Edits to a minibinder against bacterial excinuclease ABC subunit A

Target, excinuclease ABC subunit A (possibly a single domain of it): MTLLTYVVTIPMIESFKCADTEALHEGKRIARFVNIERVALRKLRQLEIAVRLEDLRIPPQNRLELLKGRRRGQYSIRINDQWRLCFVWKDGAAFDIEIVDYHS

Starting binder, 77 residues: MTMTPEEVAEKLNLNDEEYEYLKDSMETEGIEIENEEDLIKFVRIFALDLFLYLMLKKFGREALKGKTFTVTVALKN

A model of the two together, with the target as the first chain:
Amino acid sequence: MTLLTYVVTIPMIESFKCADTEALHEGKRIARFVNIERVALRKLRQLEIAVRLEDLRIPPQNRLELLKGRRRGQYSIRINDQWRLCFVWKDGAAFDIEIVDYHS
Amino acid sequence: MTMTPEEVAEKLNLNDEEYEYLKDSMETEGIEIENEEDLIKFVRIFALDLFLYLMLKKFGREALKGKTFTVTVALKN
């Protein structure tokens, strides 16, 4: 039997770019997110427990990506084929967090 | 050889609720665990996510803010 030990401090995510994303994180039901609520909340928790940006490459389906163009300087992780969680990574934490529709 | 959710759950000695969470997590995230290194990386993310999920569900975010926890996972060999 192998014992694995982790120390975690429960942070508050410090900023959201989107009021609906902040409300979802606070536990409110958001109409436009109803079909992704479970997975979106899981991804938000992944942002909270990450201590290094590279932590977000796991699971690989996150498809951690540095964005270009008007989102230059932001990263994203995948919620599903349509939705992404976008954020700025600095000082060991995620900021300006927003659930974004990449559906076309 | 990719581990099934049942094999992962056995290594972690999960109860029924935790097992259902594991199955959902592996399915939605497309988790493929092919070796011990993959398993260890996945276990960290899964265990902390499950811990937060259950603690937030039981106590709410305000009660947990700023608190530090030690999470220990027993992994059967």
């Amino acid at each position: 039997m192998t014992l694995l030990t982790y120390v975690v401090t429960i942070p508050m995510i410090e900023s959201f770019k989107c009021a609906d994303t902040e409300a979802l994180h606070e536990g409110k039901r958001i109409a436009r997110f109803v079909n992704i609520e479970r997975v979106a909340l899981r991804k938000l928790r992944q942002l909270e427990i990450a201590v290094r940006l590279e932590d977000l490459r796991i699971p690989p389906q996150n498809r951690l990506e540095l964005l270009k163009g008007r989102r230059r300087g932001q990263y994203s992780i995948r919620i599903n084929d349509q939705w992404r969680l976008c954020f700025v990574w600095k000082d060991g934490a995620a900021f300006d967090i927003e659930i974004v529709d990449y559906h076309s | 050889m990719t581990m099934t959710p049942e094999e992962v759950a056995e290594k972690l000695n999960l109860n029924d609720e935790e097992y259902e969470y594991l199955k959902d997590s592996m399915e939605t995230e497309g988790i493929e665990i092919e070796n011990e290194e993959d398993l260890i990386k996945f276990v960290r993310i899964f265990a902390l996510d499950l811990f937060l999920y259950l603690m937030l569900k039981k106590f709410g975010r305000e009660a947990l803010k700023g608190k530090t926890f030690t999470v220990t996972v027993a992994l059967k060999n």

The site combines an exposed strand with a neighbouring helical surface. Binder residues 66 to 75 pair with target residues T2 to I10 through backbone hydrogen bonds. Binder helix 3 lies across the hydrophobic target residues Y6, V8, I49 and I58, while binder D24, E29 and D49 form salt bridges with a basic patch made of target R38, R42, K43 and R45. In a loop, binder R61 reaches target H25 and E48.

All structures and outcomes here are computed predictions, with no laboratory measurement behind them. Each mutant is made from and compared with the baseline, the best design so far.

Carrying Y21->E and K65->F, the binder is predicted to attach less firmly. Binder Y21 hydrogen bonds to target R45, whereas the shorter glutamate only grazes target R42. F65 gives up the lysine's contact with target M12 and hardly reaches target I10. Binder R44 also loses its hydrogen bond to the target I49 backbone, and binder D49 its salt bridge to target R42. Either edit could be responsible, and neither is kept.

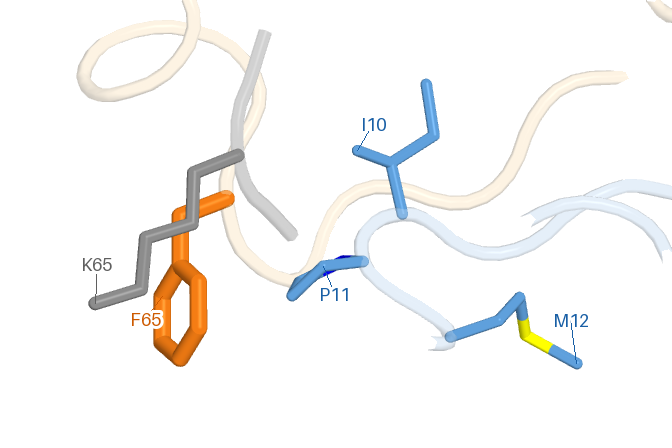
Binder K65->F near target I10, P11 and M12, with the old side chain gray, the new one orange and target residues blue. These views use one predicted model apiece and draw its polar contacts as dashes; some don't hold up in repeat predictions, and the text doesn't count them.

T68->E makes no appreciable difference to predicted binding. This binder strand position exchanges a hydrogen bond to target T9 for packing against target V7. The two contacts may be of similar value, and the baseline retains T68.

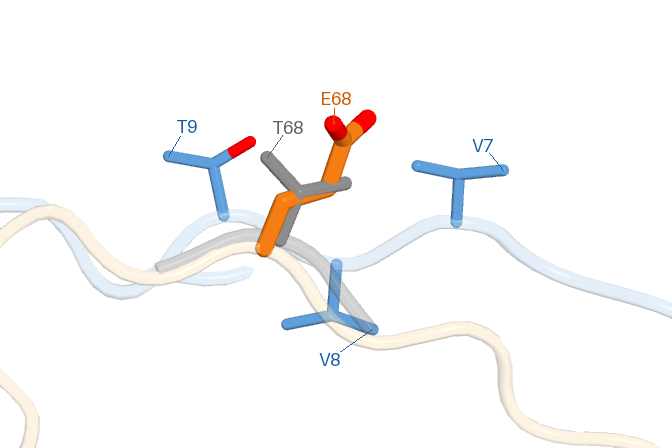
Binder T68->E beside target V7, V8 and T9.

Here K41->H with L75->I lowers predicted binding. In binder helix 3, K41 rests against target I58, which the shorter histidine scarcely reaches. On the strand, I75 keeps the backbone hydrogen bond to target T2 and adds contact with target L4. The helix loss may outweigh the strand gain, although the edits are not separated. Both are dropped.

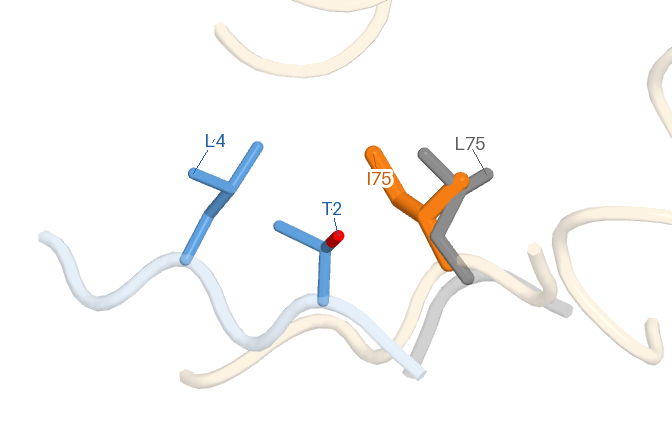
Binder L75->I with target T2 and L4.

For I45->V, the prediction is a gain in affinity. Binder I45, in helix 3, contacts target I58; valine keeps that contact and adds target Q46. Both side chains are branched and hydrophobic, but valine is one carbon smaller, which may let the helix settle closer to the target. This mutant becomes the baseline.

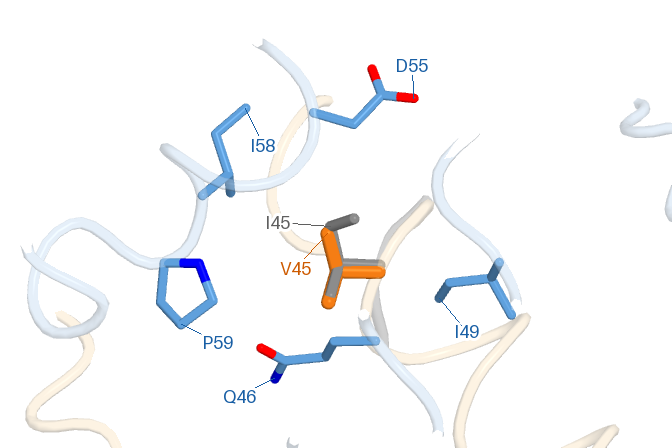
Binder I45->V among target Q46, I49, D55, I58 and P59.

The mutant with V45->I and R61->K is modelled as a weaker binder than the baseline. Restoring isoleucine removes the contact with target Q46. K61 still packs and hydrogen bonds with target H25 and adds target M12, but lacks the arginine's salt bridge to target E48. Undoing the previous gain could explain the decline alone, so the lysine's share is unknown. The baseline stands.

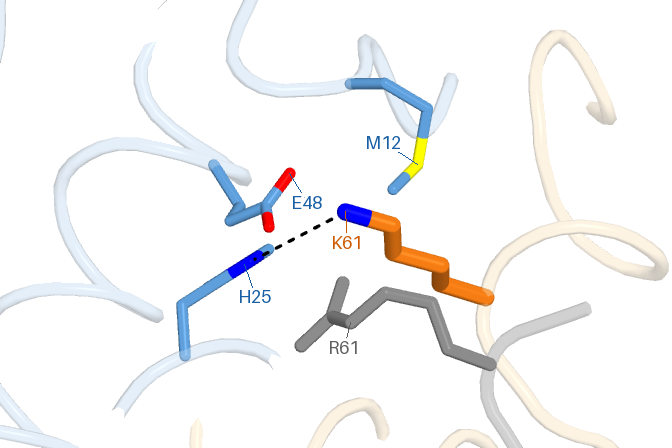
Binder R61->K near target M12, H25 and E48.

With E29->D, the predicted hold on the target is neither tighter nor looser. The shorter acid in helix 2 keeps the salt bridge to target K43 and the contact with target P59. It also pairs with target R42, while binder D49 goes from a salt bridge with that arginine to simple packing. Charge pairing appears to be merely redistributed, and E29 stays.

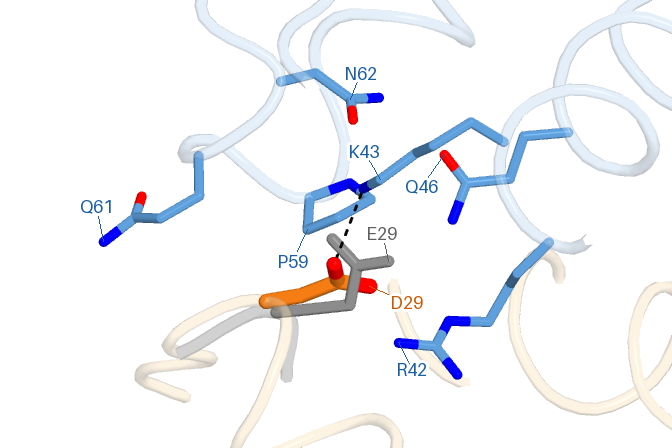
Binder E29->D with target R42, K43, Q46 and P59.

Carrying R44->K, the binder is expected to attach less firmly. From helix 3, binder R44 lies against target Y6, hydrogen bonds to the backbone of target I49 and forms a salt bridge with target D55. Lysine retains only the tyrosine contact. The charge is unchanged, so the loss probably reflects arginine's longer reach and its ability to engage two partners at once. The edit is not adopted here.

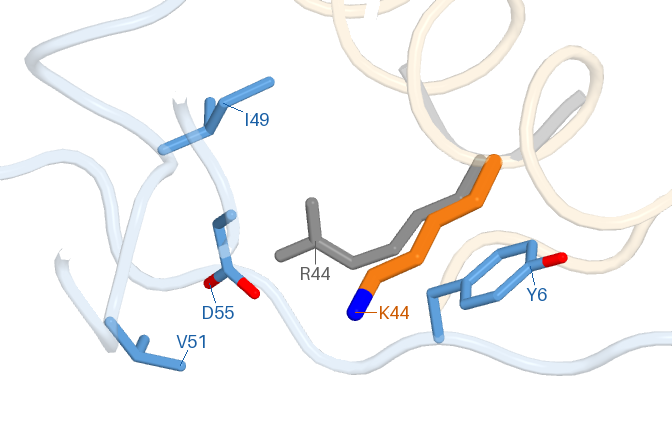
Binder R44->K beside target Y6, I49, V51 and D55.

S25->F and Y53->R together leave predicted binding about the same. F25 lies against target R42, which serine only brushes. R53 keeps the tyrosine's contact with target R45 but brings two positive charges together. Binder D24 and T28 stop packing against target R38 and V39 respectively, and binder D49 loses its salt bridge to target R42. Gains and losses may cancel, and neither edit is carried forward.

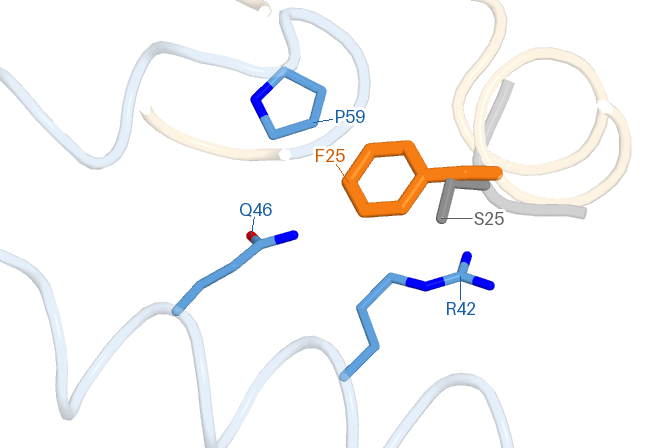
Binder S25->F near target R42, Q46 and P59.

Here Y21->K with Y53->R reduces computed binding. K21 loses the hydrogen bond to target R45 and finds no stable partner, while R53 again places like charge beside that arginine. Binder E29 gains a hydrogen bond to target Q46, but interactions with target V8, R38 and R42 are lost elsewhere. Replacing two tyrosines with cations plausibly suits this basic patch poorly, and the pair is discarded.

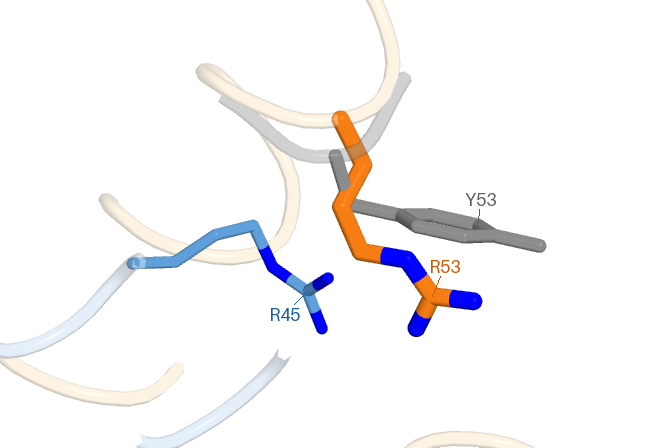
Binder Y53->R next to target R45.

For S25->Q, the computed result is a gain in affinity. Glutamine extends from helix 2 to pack against target R42, where serine makes only marginal contact. The backbone of binder G30 gains a hydrogen bond to target Q61, although binder T28 and E29 lose packing with target V39 and P59. Phenylalanine reaches the same arginine without a net gain, so a flexible polar side chain may fit better, but Y53->R clouds that comparison. Q25 joins V45 in the baseline.

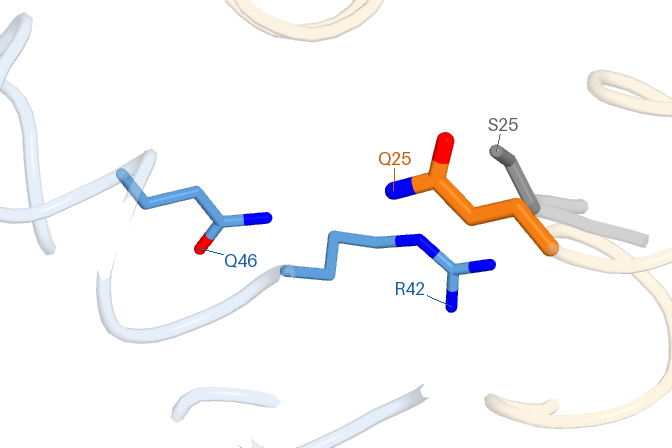
Binder S25->Q with target R42 and Q46.

The mutant with D24->Y and R44->M is predicted to be a weaker binder than the baseline. Y24 still touches target R38 but cannot form the aspartate's salt bridges to target R38 and R42. Likewise, M44 stays against target Y6 without the arginine's polar links to target I49 and D55. Other contacts shift in both directions. Removing charge pairs at two sites is a likely cause, and neither edit is kept.

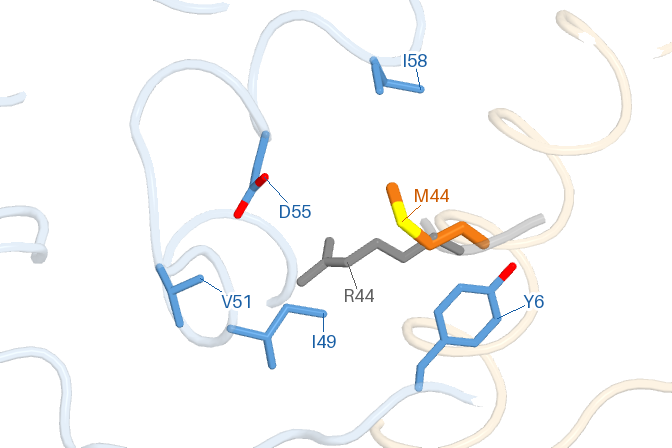
Binder R44->M among target Y6, I49, D55 and I58.

With K65->L, the modelled hold on the target is essentially unchanged. Both side chains rest against target M12 from the binder loop, suggesting that this contact depends on an aliphatic chain more than on charge. The baseline keeps K65.

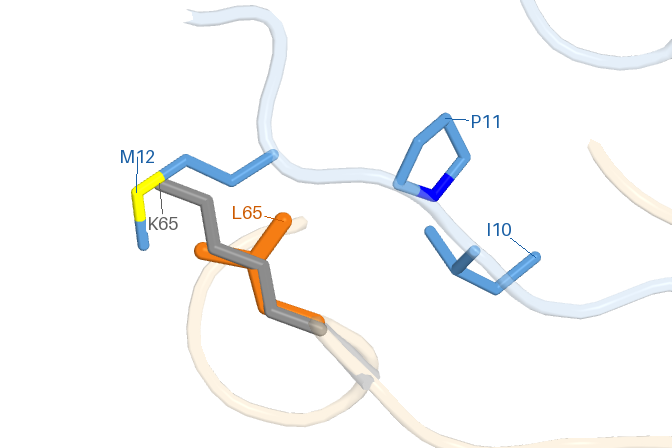
Binder K65->L beside target I10, P11 and M12.

Carrying G66->Y, the binder is predicted to attach about as firmly as before. This residue begins the binder strand and hydrogen bonds to target I10 through its backbone, as tyrosine also does. The ring adds no target contact, which fits the neutral result. G66 is retained.

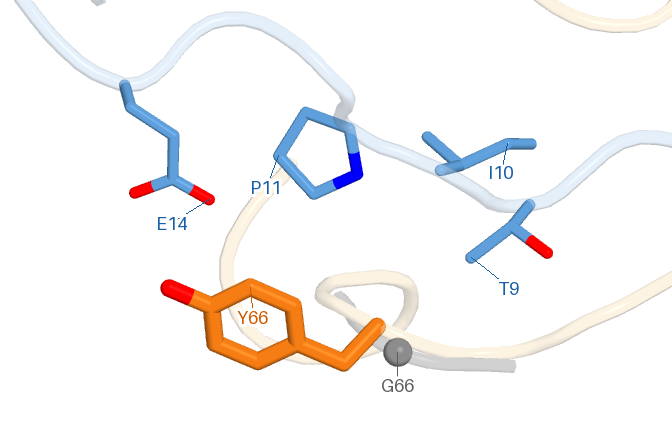
Binder G66->Y near target T9, I10, P11 and E14.

L52->H and K67->F together make predicted binding far worse. Binder L52, in helix 3, sits against target I10, R45 and E48; histidine touches these and target I49. F67 preserves the lysine's backbone hydrogen bond to target I10. Some packing is gained nearby, while binder R44 loses its hydrogen bond to target I49 and binder V45 leaves target Q46. These contacts do not explain so large a drop. Burying a polar histidine may be costly, but an effect of F67 cannot be excluded. Both edits are dropped.

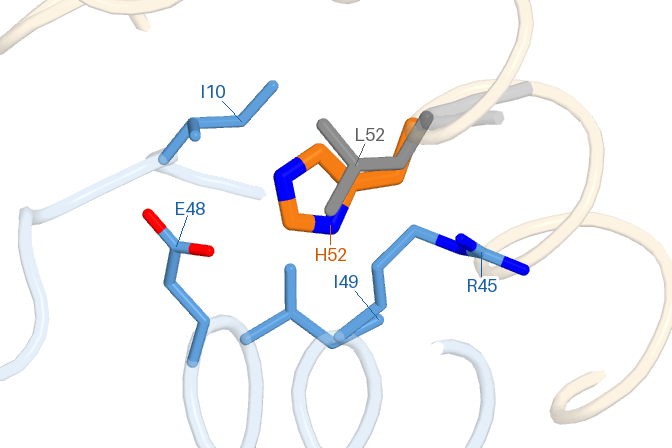
Binder L52->H among target I10, R45, E48 and I49.

For G30->S with R61->K, the prediction is a loss in affinity. In the loop after helix 2, serine touches target Q61 but lacks glycine's backbone hydrogen bond to it. K61 hydrogen bonds to target H25 yet again forfeits the salt bridge to target E48. Binder L48 also loses target V8, while packing around target R42 increases. Either lost polar interaction could matter, and the baseline is unchanged.

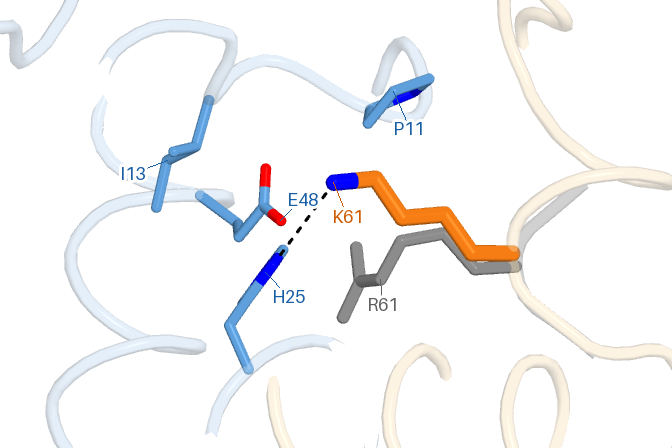
Binder R61->K with target P11, I13, H25 and E48.

The mutant with R44->K and L48->I is modelled as a stronger binder than the baseline. K44 again keeps target Y6 and loses the polar links to target I49 and D55. One helical turn away, I48 contacts target Y6, V8 and I49, as leucine does. Binder T28 gains a hydrogen bond to target R42, binder E29 packs against target K43, binder V45 trades target Q46 for P59, and binder L52 leaves target E48. Since R44->K alone is unfavorable in the earlier baseline, isoleucine may reseat the helix enough to compensate. However, L48->I is never tested alone and Q25 is now present, so the gain is assigned only to the pair. Both edits are kept.

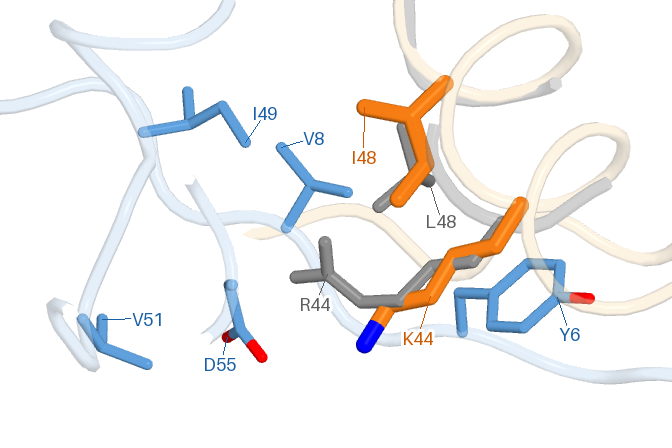
Binder L48->I and R44->K beside target Y6, V8, I49 and D55.

The best design overall carries S25->Q, R44->K, I45->V and L48->I. It is predicted to bind far better than the starting binder, and its interface is modelled with confidence.

Final binder: MTMTPEEVAEKLNLNDEEYEYLKDQMETEGIEIENEEDLIKFVKVFAIDLFLYLMLKKFGREALKGKTFTVTVALKN

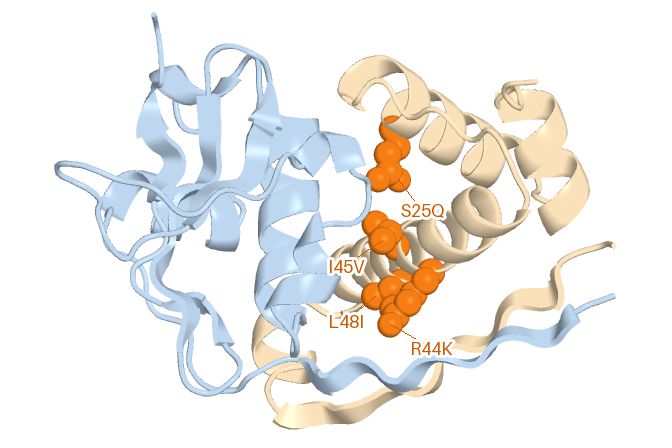
The whole final complex, with the target pale blue, the binder pale orange and side chains that differ from the start as orange spheres.

The predictions favor a binder that pairs a strand with target T2 to I10 and covers the adjacent hydrophobic surface with aliphatic side chains. Strand pairing runs through the backbone, and single edits at binder positions 65, 66 and 68 change little. Helix 3 appears more sensitive to shape: valine is preferred to isoleucine at 45, and the best design has isoleucine at 48 and leucine at 52. At binder position 44, arginine is favored alongside L48, and lysine is favored only in combination with I48.

Facing the target's basic patch, the favored binder has acids at 24, 29 and 49, glutamine at 25 and tyrosines at 21 and 53. It also keeps G30 for target Q61, K41 for target I58 and R61 for target H25 and E48. On the less certain evidence of paired edits, the predictions argue against replacing binder Y21 with a charged residue, removing the salt bridges of binder D24 or R61, and especially introducing histidine at binder position 52 together with phenylalanine at 67.